Side-chain replacements in a nanobody against a bacterial FeoA-like protein

The target is a bacterial ferrous iron transporter FeoA-like domain-containing protein. The site comprises its N-terminal loop, helix and strand, together with nearby residues, chiefly from the C-terminal end.

Target sequence: MQMTMDELTVGQKGAVKAINAPKQLKRRLMDMGFTKGVGVEVVKMAPMGDPMEVSLRGYHLCLRKAEARAIELR

Starting nanobody sequence: EVQVVESGGGLVQPGGSLRLSCAASGFTFGNVVAPMAWYRQAPGNQHERVAIIDVGGSATYRDSVKGRFTISRDNAKNTGYLQMNSLKSEDTAVYYCATAEFDKETNSLLDVYWGQGTQVTVSS

Here is the predicted structure of the unmutated complex.
């Protein structure tokens, strides 16, 4: 059983272990910088709980919870 | 030593209720122990997340259990609960509690812990 990025709350951090997604989504997430070992942090949540703003390597981007669910942490 | 122990499973009739408990202990003092989640696995199926609750008490549910199940937690005891009402035969499964430990200073994920599971059987 695994912890995924959609399960973090604001201020929590992890490191990318794997991306569990179909080819197209997996490629997109890797292009966005979600590669094995990268540190990630949840910076902000939209009031409706989706999307979430995340940080990696000092820059921010937005993820839908469905996308974040594909990102397994360690 | 970290331990996660489920309890409260059993045999009930359709329409019945059960309350599951998840006791988590052995974490480093001061570390955040959250989220807490309940998963279930029926024979021949993959496990599925049933409910999850964060440290602030915000809960998310699988659609098939919304309105019937309520997840809660007591942060002082590091104990989570799953109140299961209006049980159906399709809810029959082994139920697992899971939780994560985050370092109090860095707020980084240290590890994820799983219990051994508790059997819930809904049968007439």
């Amino acid at each position: 059983m695994q912890m995924t990025m959609d399960e973090l709350t604001v201020g929590q951090k992890g490191a990318v272990k794997a991306i569990n997604a179909p080819k197209q989504l997996k490629r997109r997430l890797m292009d966005m910088g979600f590669t094995k070992g990268v540190g990630v942090e949840v910076v902000k949540m939209a009031p409706m709980g989706d999307p979430m703003e995340v940080s990696l390597r000092g820059y921010h981007l937005c993820l839908r919870k469905a996308e974040a669910r594909a990102i397994e942490l360690r | 030593e970290v331990q996660v122990v489920e309890s409260g499973g059993g045999l009930v009739q359709p329409g019945g209720s059960l309350r599951l408990s998840c006791a988590a202990s052995g974490f480093t003092f001061g570390n955040v122990v959250a989220p807490m989640a309940w998963y279930r696995q029926a024979p021949g199926n993959q496990h599925e997340r049933v409910a999850i609750i964060d440290v602030g008490g915000s809960a998310t549910y699988r659609d098939s259990v919304k309105g019937r199940f309520t997840i809660s937690r007591d942060n002082a005891k590091n104990t989570g609960y799953l109140q299961m009402n209006s049980l159906k035969s399709e809810d029959t499964a082994v139920y697992y509690c899971a939780t994560a430990e985050f370092d109090k200073e860095t707020n980084s994920l240290l590890d994820v812990y799983w219990g051994q599971g508790t059997q819930v059987t809904v049968s007439s």

Numbering is sequential along each chain rather than by an antibody scheme. All structures and binding effects are computed and await testing at the bench. Each candidate alters the template, the best design so far, and only replacements that improve it are kept.

The first candidate changes binder proline 35 to tyrosine in CDR1, where the proline rests on target Met3. It ranks lower than the starting design. No reliable pose emerges, so crowding by the larger ring is only a possible cause.

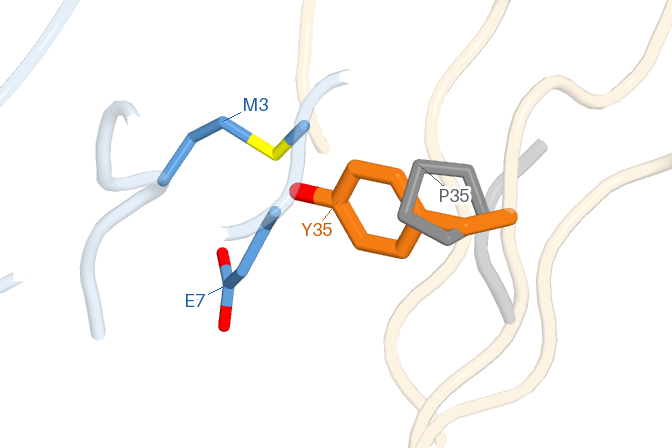
Proline 35 (gray) to tyrosine (orange), overlaid on the template pose, with target Met3 and Glu7 (blue). Throughout, dashed lines are the polar contacts of just the one model drawn; the description keeps to bonds found in a majority of the models.

In CDR3, phenylalanine 102 to leucine replaces a ring lying against target Met3, Leu8 and Gln12. The candidate is predicted to bind worse. Its placement is uncertain, but the result suggests that hydrophobicity alone is insufficient here.

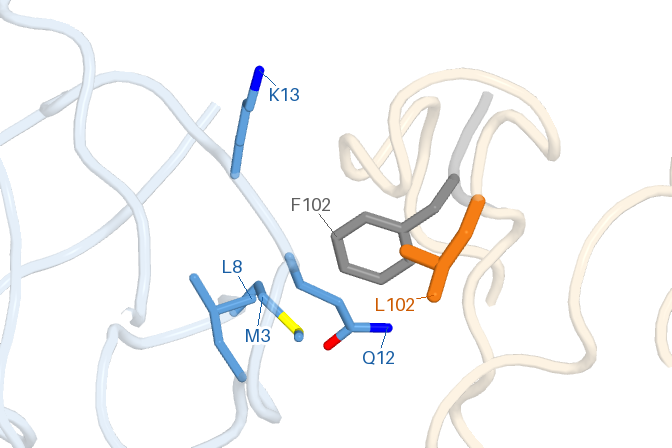
Phenylalanine 102 to leucine, overlaid on the template pose, with target Met3, Leu8, Gln12 and Lys13.

Threonine 106 to leucine alters a CDR3 residue that only grazes target Lys13. This is inferior by the score. The complex is not modelled with confidence, and the faint original contact offers no explanation.

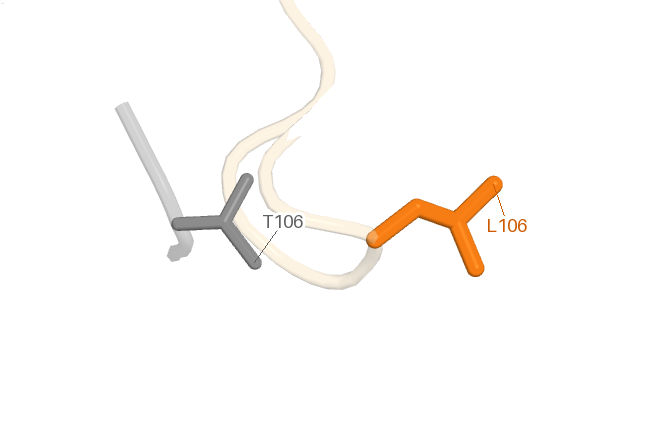
Threonine 106 to leucine, overlaid on the template pose.

Leucine 109 to tyrosine affects a CDR3 residue that touches target Met3, Leu73 and Arg74 and forms a backbone-to-backbone hydrogen bond with Lys13. The result is a predicted loss, with no dependable pose. A larger, rigid ring may fit poorly where the backbones pair.

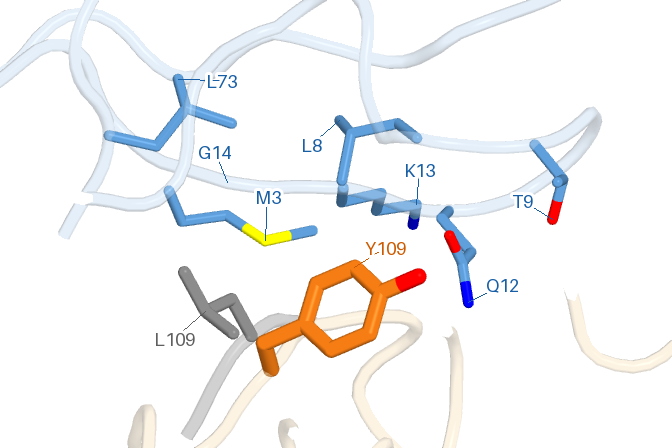
Leucine 109 to tyrosine, overlaid on the template pose, with target residues including Met3, Lys13 and Leu73.

Phenylalanine 102 to serine puts a small polar group in place of the ring on target Met3, Leu8 and Gln12. The replacement is expected to reduce affinity. The new contacts are uncertain, though serine probably leaves nonpolar surface uncovered.

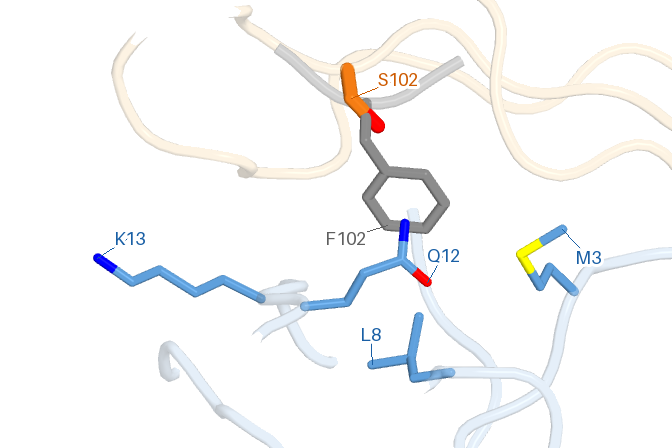
Phenylalanine 102 to serine, with target Met3, Leu8, Gln12 and Lys13.

Alanine 100 to leucine enlarges a CDR3 side chain in contact with target Met3. The candidate ranks higher and becomes the template. Leu100 also meets Met3, and its longer hydrocarbon chain likely fills the space beside the methionine better. Elsewhere, binder Tyr39 gains contact with target Glu7, binder Arg49 hydrogen-bonds to the Glu7 backbone, and the backbone of binder His47 bonds to target Arg69. Binder Pro35 leaves Met3, while Arg49 loses both its salt bridge with target Asp6 and its proximity to the like-charged Arg69. These shifts may also contribute.

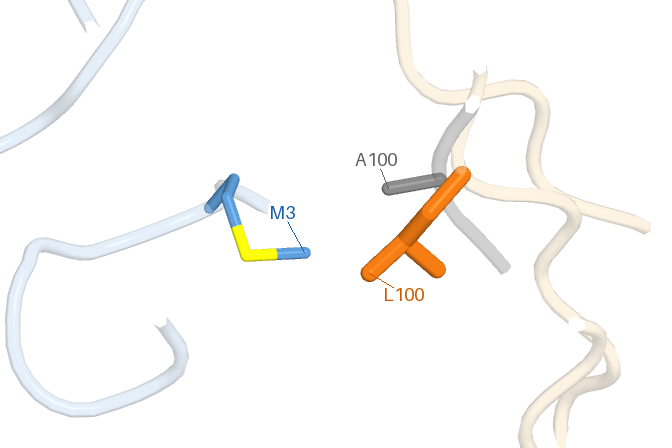
Alanine 100 to leucine, with target Met3.

Phenylalanine 102 to tryptophan expands the ring, which now lies on target Leu8 and Gln12. A large predicted loss follows. No trustworthy pose is obtained; the indole may be too bulky for this position.

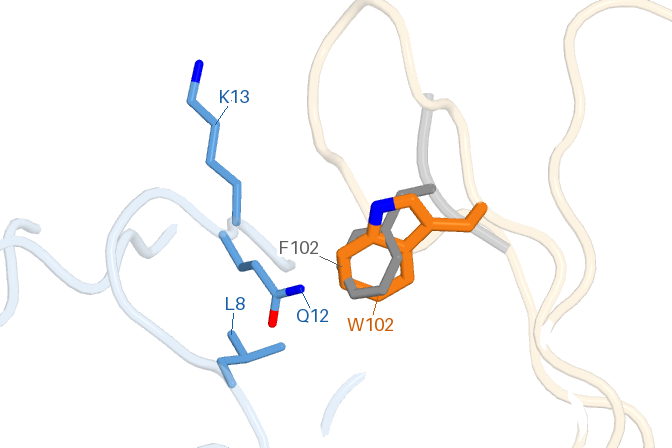
Phenylalanine 102 to tryptophan, with target Leu8, Gln12 and Lys13.

Phenylalanine 102 to asparagine exchanges the same ring on target Leu8 and Gln12 for a short amide. This candidate ranks far lower, and its binding geometry is unresolved. A polar amide is presumably a poor partner for the leucine.

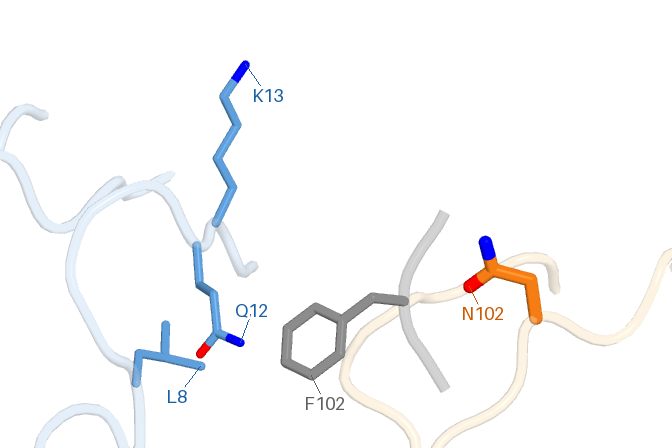
Phenylalanine 102 to asparagine, overlaid on the template pose, with target Leu8, Gln12 and Lys13.

Serine 108 to tryptophan changes a CDR3 residue that scarcely reaches target Lys13. It is expected to enhance affinity and joins Leu100 in the template. The indole lies across target Lys13, Gly14 and Gly39. Glycines leave the backbone exposed, which likely suits a broad, flat ring. The backbone of binder Thr106 also gains a hydrogen bond to Lys13, binder Trp114 trades target Met3 for Gln2, and binder Asn107 loses contact with target Gln12.

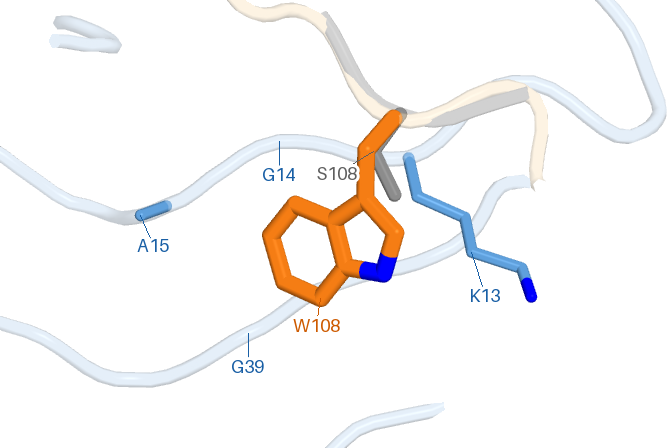
Serine 108 to tryptophan, with target Lys13, Gly14, Ala15 and Gly39.

Proline 35 to tyrosine recurs on this template, where the proline has no stable contact with the target. The candidate is superior by the score and is carried forward. Tyr35 merely brushes target Gln12, so direct contacts do not explain the improvement. The contrast with the first candidate suggests that its effect depends on Leu100, Trp108 or both.

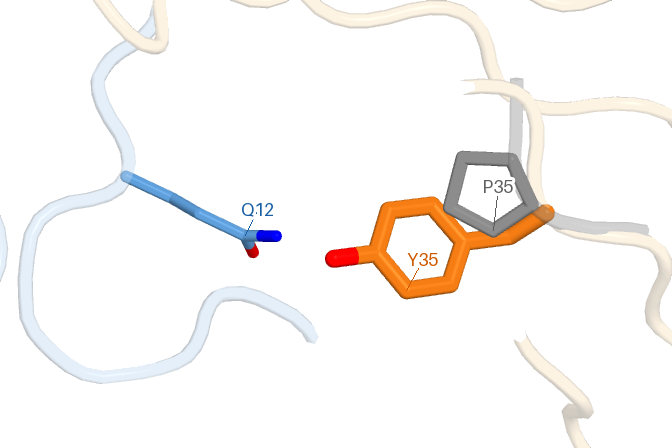
Proline 35 to tyrosine, with target Gln12.

With Tyr35 in place, phenylalanine 102 to tryptophan again enlarges the ring on target Leu8 and Gln12. It is predicted to bind far worse. The indole keeps both contacts and adds target Met3, so lost contact is not the explanation. Strain from accommodating the larger ring is one possibility.

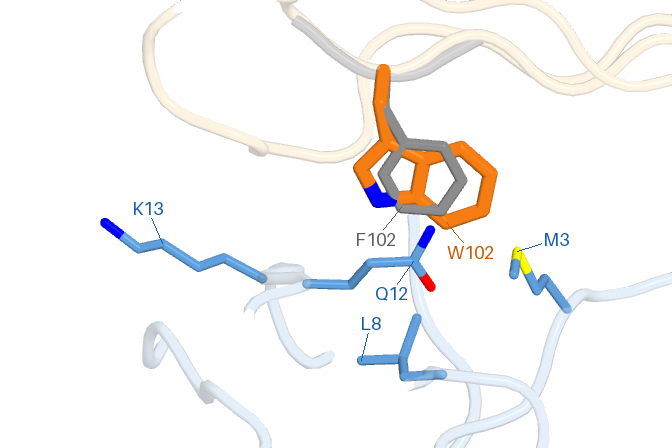
Phenylalanine 102 to tryptophan, with target Met3, Leu8, Gln12 and Lys13.

Tryptophan 108 to valine shrinks a side chain that now spans target Lys13, Gly14, Ala15 and Gly39. The candidate ranks lower. Valine reaches only Lys13, and the hydrogen bond from binder Thr106 disappears, although binder Asn107 regains target Gln12. Reduced coverage of the strands is the likely cost.

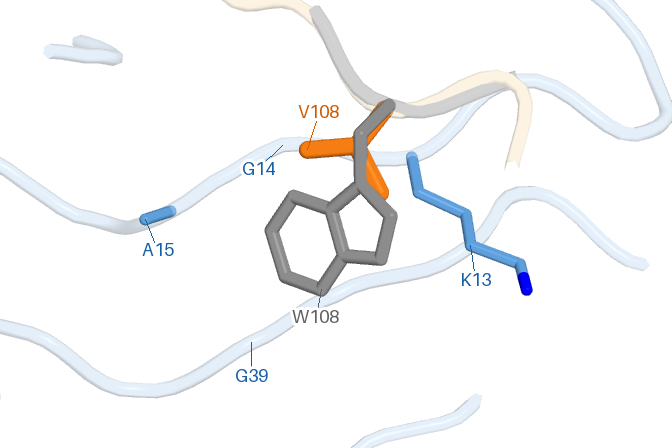
Tryptophan 108 to valine, with target Lys13, Gly14, Ala15 and Gly39.

Leucine 109 to tryptophan adds bulk where the leucine meets target Met3 and Leu73 and pairs with the Lys13 backbone. By the score it is far inferior, and it cannot be placed reliably. As with tyrosine, a large aromatic group may disturb the backbone pairing.

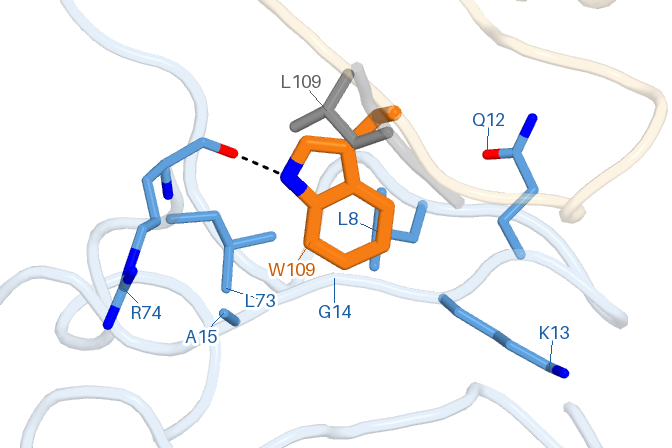
Leucine 109 to tryptophan, with target residues including Leu8, Lys13, Leu73 and Arg74.

Tryptophan 108 to glutamate substitutes an acid for the ring over target Lys13, Gly14, Ala15 and Gly39. The outcome is a predicted loss. Glu108 touches only Lys13, without a salt bridge, and binder Thr106 loses its hydrogen bond. Opposite charge apparently cannot compensate for the missing surface.

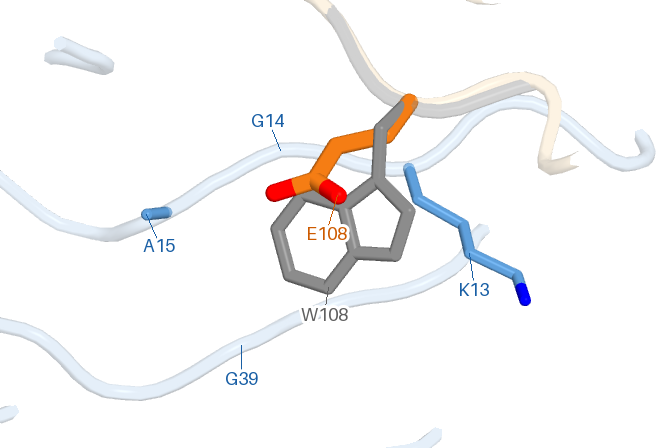
Tryptophan 108 to glutamate, with target Lys13, Gly14, Ala15 and Gly39.

Phenylalanine 102 to histidine makes the ring on target Leu8 and Gln12 smaller and more polar. This is expected to reduce affinity sharply, and the pose is uncertain. Taken with the other replacements here, it suggests that both the shape and the nonpolar character of phenylalanine matter.

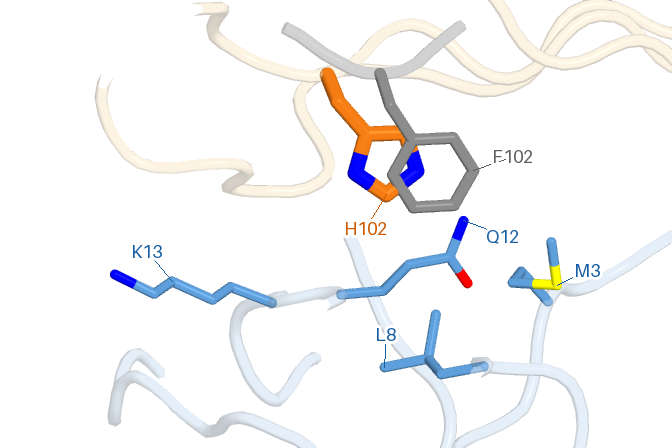
Phenylalanine 102 to histidine, with target Met3, Leu8, Gln12 and Lys13.

Tryptophan 108 to tyrosine narrows the aromatic group covering target Lys13, Gly14, Ala15 and Gly39. The candidate is predicted to bind worse. Tyr108 retains Lys13 and Gly14 and hydrogen-bonds to the Gly14 backbone, but it misses Ala15 and Gly39, and the bond from binder Thr106 is again lost. Breadth of coverage seems to outweigh the new polar contact.

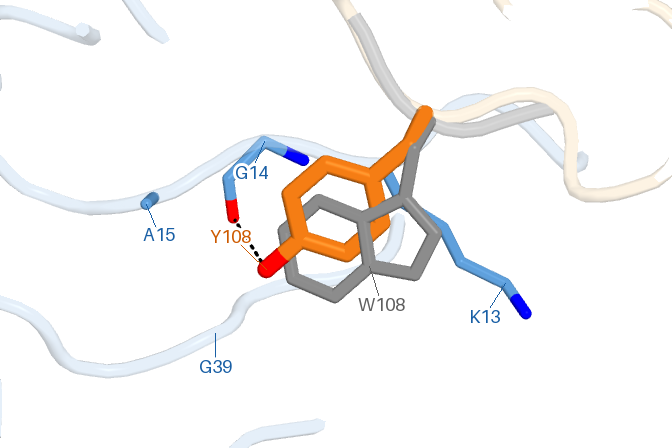
Tryptophan 108 to tyrosine, with target Lys13, Gly14, Ala15 and Gly39.

The best design combines alanine 100 to leucine, serine 108 to tryptophan and proline 35 to tyrosine. It ranks far higher than the start, and its interface is predicted with moderate confidence.

Final nanobody sequence: EVQVVESGGGLVQPGGSLRLSCAASGFTFGNVVAYMAWYRQAPGNQHERVAIIDVGGSATYRDSVKGRFTISRDNAKNTGYLQMNSLKSEDTAVYYCATLEFDKETNWLLDVYWGQGTQVTVSS

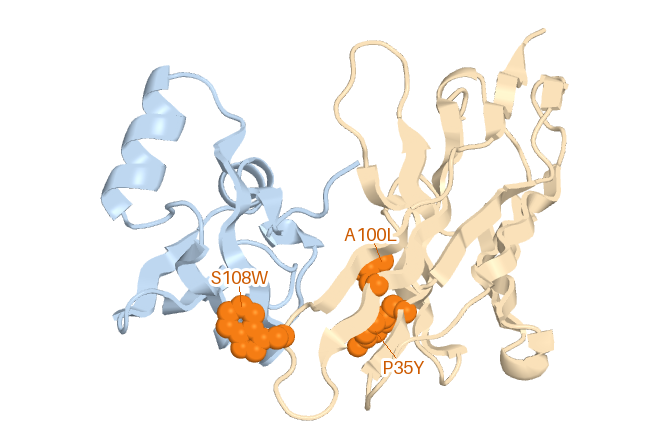
The final complex, with the target pale blue, the binder pale orange and the side chains that differ from the start as orange spheres.

The predictions favor a binder whose CDR3 surrounds target Met3 with aliphatic side chains (Leu100, Leu109 and Val112) and holds target Lys13 through backbone hydrogen bonds (Thr106, Asn107 and Leu109). They prefer phenylalanine at 102, against target Leu8 and Gln12, and a broad indole at 108, over target Lys13, Gly14, Ala15 and Gly39. Tyrosine at 35 is favored only in the template already carrying Leu100 and Trp108. The framework, which no candidate varies, also takes part: Tyr39, His47, Tyr96 and Trp114 gather around target Met1, Tyr39 and Arg49 bond to target Glu7, and Gln46 and His47 bond to target Arg69. The predictions disfavor smaller, more polar or bulkier residues at binder position 102, large aromatics at 109, narrower side chains at 108 and leucine at 106.